# Nanobody variants against the repressor NsrR

The target is the nitrite-sensitive transcriptional repressor NsrR from Paracoccaceae.

Target sequence: MKLSHHSDYALRTMIQLATSGDELVSIRHIAQTYGISHNHLMKIVQGLGRAGFIETVRGRHGGLRLARPASEISLGALVRHTEGENGLVDCTGCLIAPACGLPSVLAEAMQAFLAVLDGYRLSDVASRSHMLRALFDIPTSAAPSQHALDPAQCHTN

Starting nanobody, numbered sequentially along the chain: QVQLVESGGALVQPGGSLRLSCAASGFTSSIKAVRWYRQAPGKEREWVAGIWFRNGTTSYEDSVEGRFTISRDDARNTVYLQMNSLKPEDTAVYYCAATAVDSDGTADEYWGQGTQVTVSS

Backbone model:
């Protein structure tokens, strides 16, 4: 099982904001850091803003930052928002749906997955903030090496 | 008319203390957070401290944590920065900024004009 690209990018965005010490971070900078299209990131940002996880400050010197301290942001709440409450299987039109026990078993598994995430705050996964800040802020003499330092790949492996 | 006015900047000796004030006028309960920034000569403006109004949670930049305290007085619509154990590297123009956020997470930020803090013997 893996998170959607939407959830993956939303979580990466939140981690970068958590490590920025309440400084504004431009959408362009986040898009460049993770190789995300600007349009896709804007949709993610709109959803996170409406859910109350981030602020978008308008203006030439504007940008993004967390709407609440990272210690108050639940990972379970973030994933519930970005993945929604849909089940792991779609039983629409399935012949055996009336007698199938699979949806209830998978709902239990999803509940257990989210329950683990409910035990963590955004600050817990940004606890390596010194190293993450260095990775996000280091201007390198060789542009290709910045892609090799993508911190989000540490989460997917 | 949204206005923020900082006050309390002065010349002090190393080890001294100051309290800065950020008084807000011209808007009602839309402010969600207030932050202090500083800018030393020849340097970029940097964040110093912040307070979220929802629950009073505070945060501090590493070099000032333990020495500076941000607080608010809702009755006077004022935020304070208590600065203790001042060092020469704290010399800067200090700015407050207030953030108003609408229901979709879009924010407007309002800045004061700044107040000078100088720490030297």

Every structure described here, and every gain, loss or lack of effect, is estimated by computation rather than measured.

## 1. How does D104E/G105M compare with the starting design?

It is far inferior by the score, so the start remains the working design. In the binder's CDR3, D104 only grazes target Q46, G49 and R50, while G105 makes a backbone hydrogen bond with target T56. The mutant cannot be placed reliably on the target. Replacing flexible glycine may disturb that backbone pairing, though neither change is tested alone.

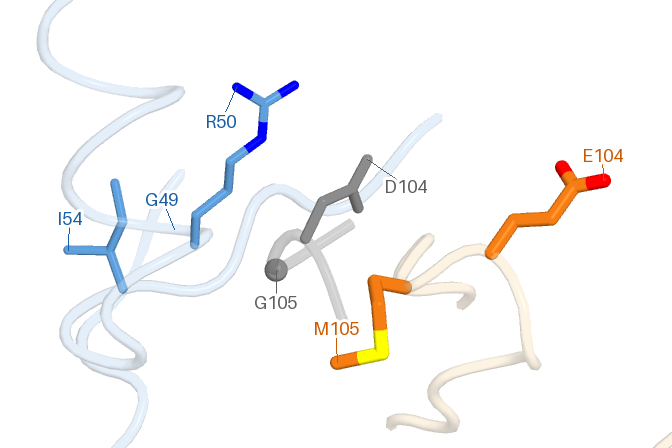
G105M and D104E near target G49, R50 and I54, with old side chains gray, new ones orange and target residues blue. Here and below, any dashes link polar atoms that lie close in one sampled model; the text goes by what most predictions agree on, which may be fewer bonds.

## 2. What does T57N/E109V do?

By the score, this mutant is far inferior. Binder T57 in CDR2 hydrogen-bonds to target E72, and E109 in CDR3 forms a salt bridge with target R65. No dependable complex is predicted after the changes. Valine offers arginine no polar partner, which may account for part of the loss.

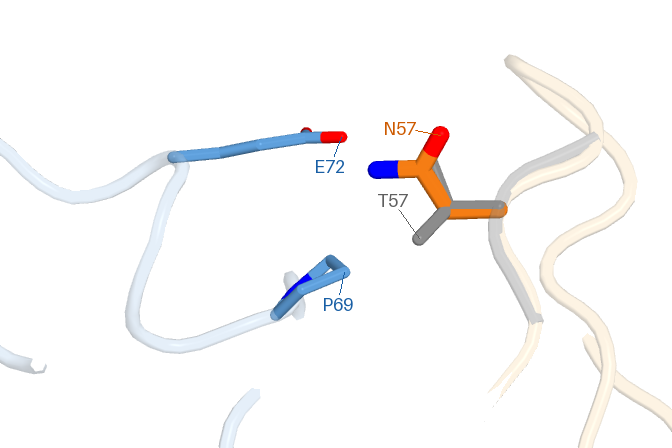
T57N beside target P69 and E72.

## 3. How does R35Y/N55R fare?

The pair is far inferior by the score. Binder R35 in CDR1 lies against target D22 and R65 and forms a salt bridge with D22, whereas N55 in CDR2 just brushes target E72. The mutant's placement is uncertain, but tyrosine cannot keep that bridge, and the new arginine may be repelled by target R68.

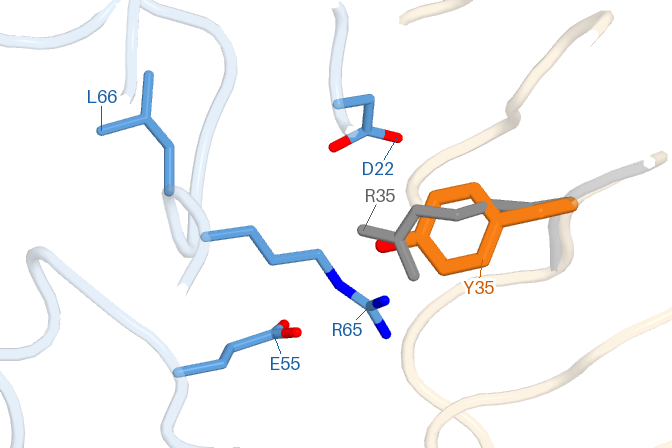
R35Y among target D22, E55, R65 and L66.

## 4. What happens with A107I?

This single change is far inferior by the score. Binder A107 in CDR3 rests on target V57, and its backbone hydrogen-bonds to those of target T56 and R58. The mutant has no convincing bound arrangement. Such closely paired backbones probably leave too little room for branched isoleucine.

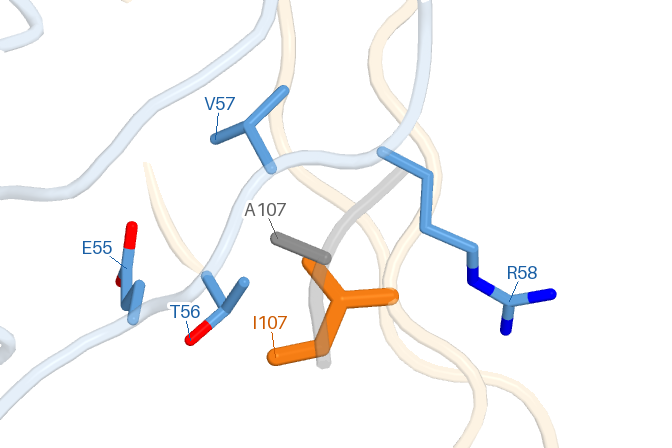
A107I alongside target E55, T56, V57 and R58.

## 5. Where does T99S/D108S stand?

It is far inferior to the working design by the score. In CDR3, binder T99 hydrogen-bonds to target R65, and D108 forms a salt bridge with target R58. The new contacts cannot be read with confidence. Serine keeps threonine's hydroxyl but lacks aspartate's charge, so the missing bridge is a plausible cause, although the two effects are not separated.

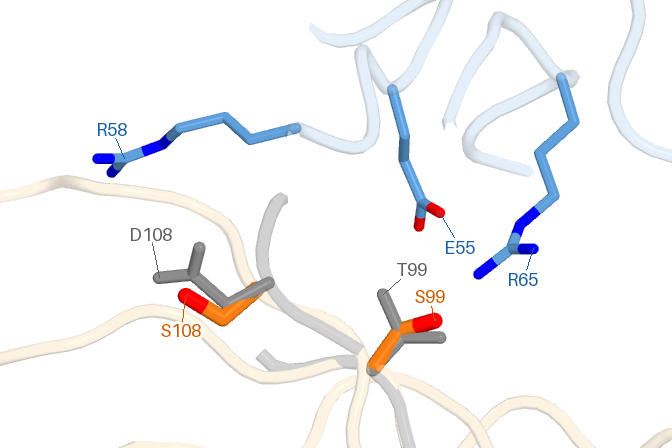
T99S and D108S with target E55, R58 and R65.

## 6. What comes of R35E/R54Q?

The result is far inferior by the score. Binder R35 sits near target R65, and R54 in CDR2 near target R68, so both changes remove a close pairing of positive charges. Yet no reliable complex emerges. Glutamate at position 35 would face target D22, and turning that salt bridge into a repulsion may outweigh any relief.

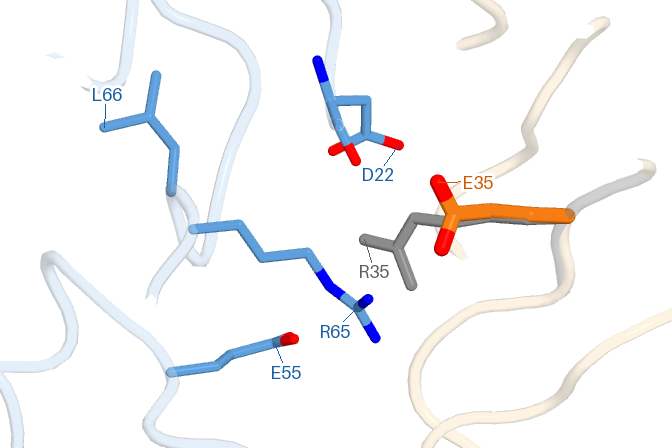
R35E among target D22, E55, R65 and L66.

## 7. What is the effect of T106M?

The mutant is superior by the score and becomes the working design. Threonine at this CDR3 position leans on target R58, while methionine lies against both T56 and R58. Its longer, flexible side chain likely covers more of their nonpolar surface. Binder D104 also gains a salt bridge with target R50, which may contribute.

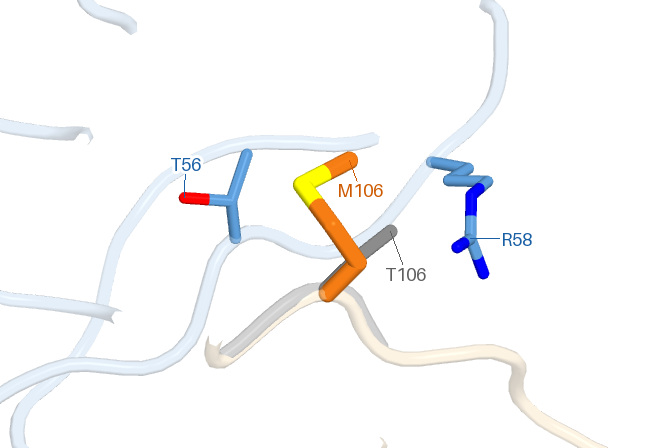
T106M beside target T56 and R58.

## 8. How does R35D/T57H compare?

By the score it is far inferior to the working design, which keeps only T106M. There, binder R35 forms salt bridges with target D22 and E55, and T57 touches target P69 and hydrogen-bonds to E72. The mutant's position on the target is unresolved. An aspartate facing two acids is a likely liability, and histidine's bulk may be another.

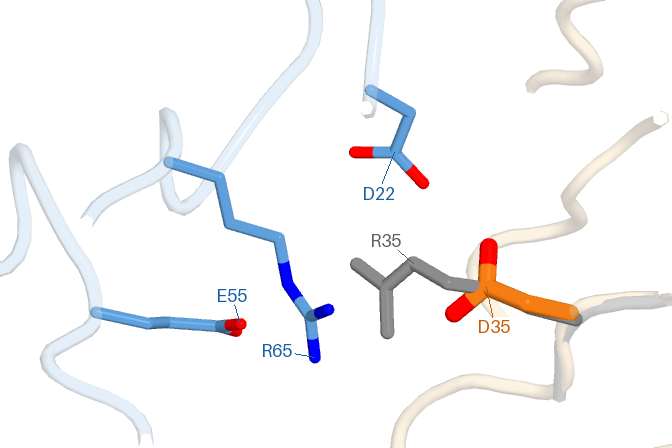
R35D near target D22, E55 and R65.

## 9. What does T99S/M106E bring?

This combination is far inferior by the score. Binder T99 hydrogen-bonds to target R65 and M106 covers target T56 and R58, but the mutant yields no trustworthy contacts. Glutamate might seem a natural partner for R58, yet nonpolar packing may matter more here. T99S appears in mutant 5 as well, so it could also be responsible.

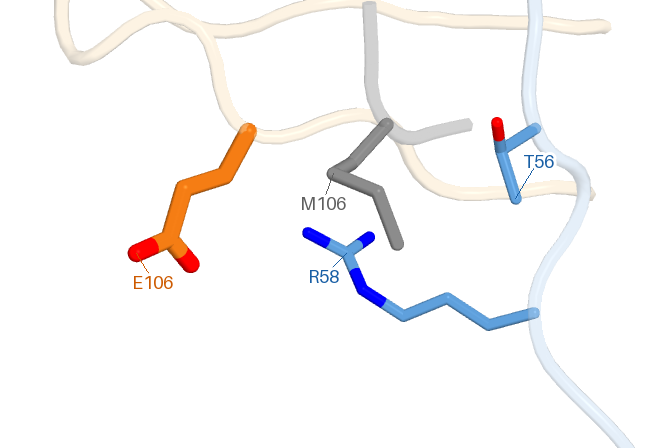
M106E beside target T56 and R58.

## 10. How does K32N/N55D turn out?

It is superior by the score, and both changes join T106M in the working design. Binder K32 in CDR1 has no consistent partner, whereas N32 hydrogen-bonds to target E55. In CDR2, N55 hydrogen-bonds to target E72, while D55 forms a salt bridge with target R68 despite lying near the like charge of E72.

Elsewhere, framework Y37 gains a hydrogen bond to target D22 as framework W47 loses one, and binder T57 loses its bond to target E72. The new pairings may outweigh these costs, but neither change can be credited alone.

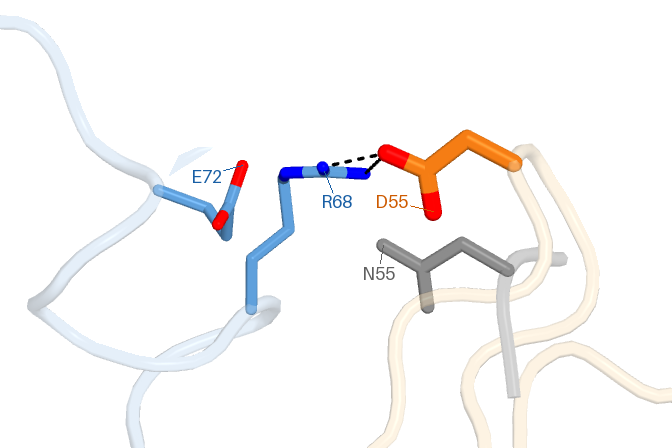
N55D with target R68 and E72.

## 11. What follows from T57N/D108K?

The mutant is far inferior by the score and is set aside. Binder T57 rests against target P69 and E72, while N57 touches only E72 and hydrogen-bonds to it. Binder D108 forms a salt bridge with target R58, but K108 finds no lasting partner. R58 also loses its bridge to binder D102 and its backbone bond to binder A107, suggesting that the charge reversal unsettles this whole stretch of CDR3.

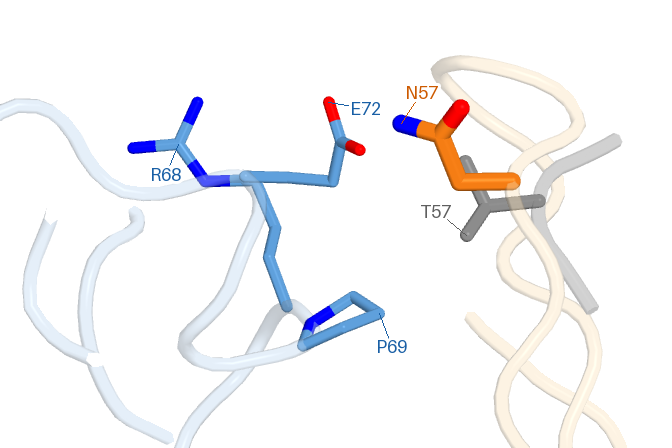
T57N near target R68, P69 and E72.

## 12. Where does T57V/E109Q stand?

By the score it is superior, and the working design takes on both changes. Binder V57 keeps threonine's packing against target P69 and E72. The hydroxyl has no hydrogen bond to the target in the preceding working design, so a nonpolar group of similar shape may suit the spot.

Binder Q109 replaces the salt bridge to target R65 with a hydrogen bond. Binder Y37 gains a bond to R65 too, and binder D55 is no longer close to target E72. Which change drives the gain is unresolved.

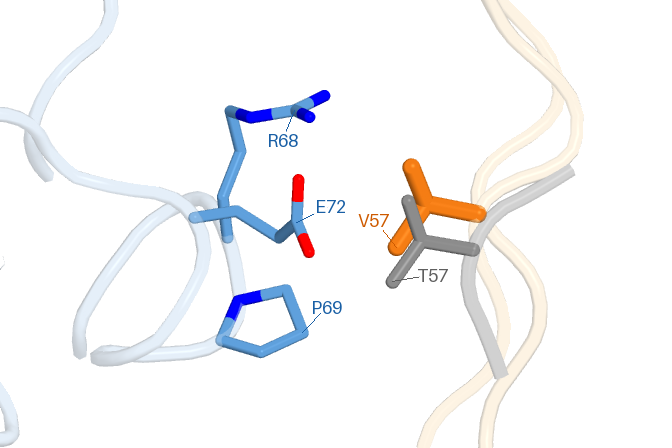
T57V near target R68, P69 and E72.

## 13. What does R35D do by itself?

It leaves the design far inferior by the score. Binder R35 bridges target D22 and E55 while lying against R65, and with aspartate no credible complex is predicted. Every tested replacement of R35 removes its positive charge, which supports the inference that these two target acids need a basic partner.

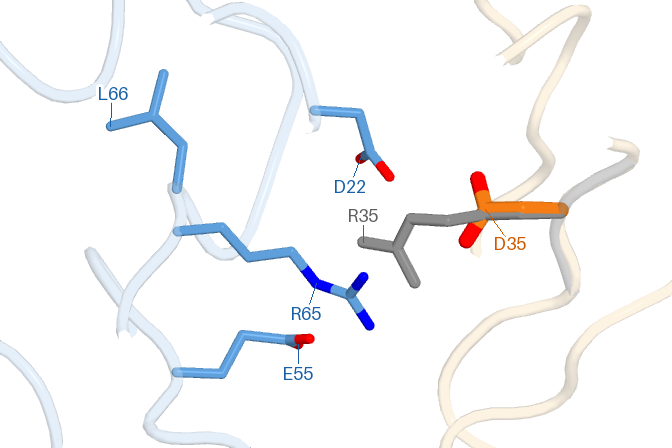
R35D among target D22, E55, R65 and L66.

## 14. How does D108K fare alone?

The mutant is far inferior by the score. The change removes binder D108's salt bridge with target R58, and the nanobody can no longer be positioned with confidence. Lysine is thus harmful even without T57N. Together with the serine in mutant 5, this points to a need for negative charge here.

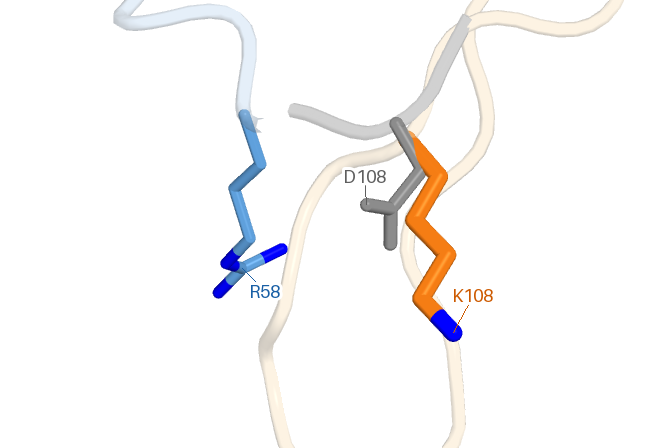
D108K beside target R58.

## 15. What happens with D102E?

By the score, it is far inferior, and the working design stands. Binder D102 in CDR3 forms a salt bridge with target R58, while the mutant has no well-defined placement. Glutamate keeps the charge, so the contacts do not readily explain so large a drop. Its extra length may not fit the loop's geometry.

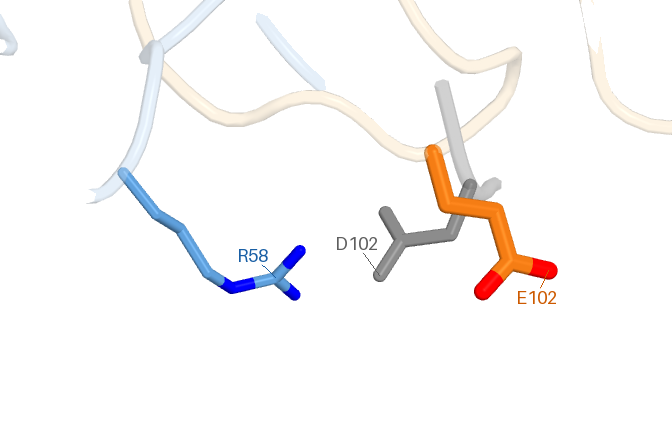
D102E beside target R58.

## Which design is best overall?

The best carries K32N/N55D/T57V/T106M/E109Q and is far superior to the start by the score. Its interface is predicted with moderate confidence, and the hydrogen bond from binder N32 seen in mutant 10 is not among its contacts.

Final sequence: QVQLVESGGALVQPGGSLRLSCAASGFTSSINAVRWYRQAPGKEREWVAGIWFRDGVTSYEDSVEGRFTISRDDARNTVYLQMNSLKPEDTAVYYCAATAVDSDGMADQYWGQGTQVTVSS

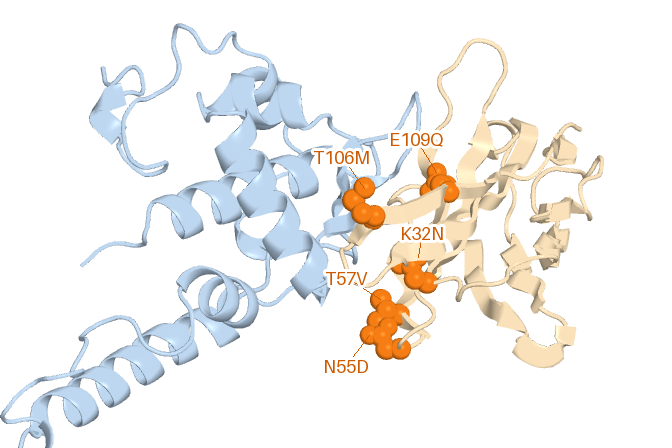
The final complex, with the target pale blue, the binder pale orange and side chains that differ from the start as orange spheres.

## What does this target want from a binder?

The predictions favor a CDR3 that pairs its backbone with target T56 and R58 through small residues, G105 and A107. Around target R58, they favor aspartates at binder positions 102 and 108 and a flexible nonpolar methionine at 106, with binder D104 reaching target R50.

They also favor arginine at binder position 35, facing target D22 and E55. Target R65 is met by hydrogen bonds from binder Y37, T99 and Q109, so position 109 need not be charged. In CDR2, the favored arrangement has W52 against target R68 and P69, an acid at 55 for R68, and compact valine at 57 against P69, though the last two are tested only alongside other changes.

The predictions argue against removing the binder's positive charge at 35 or negative charge at 108, adding bulk at 107 and probably 105, and lengthening the acid at 102.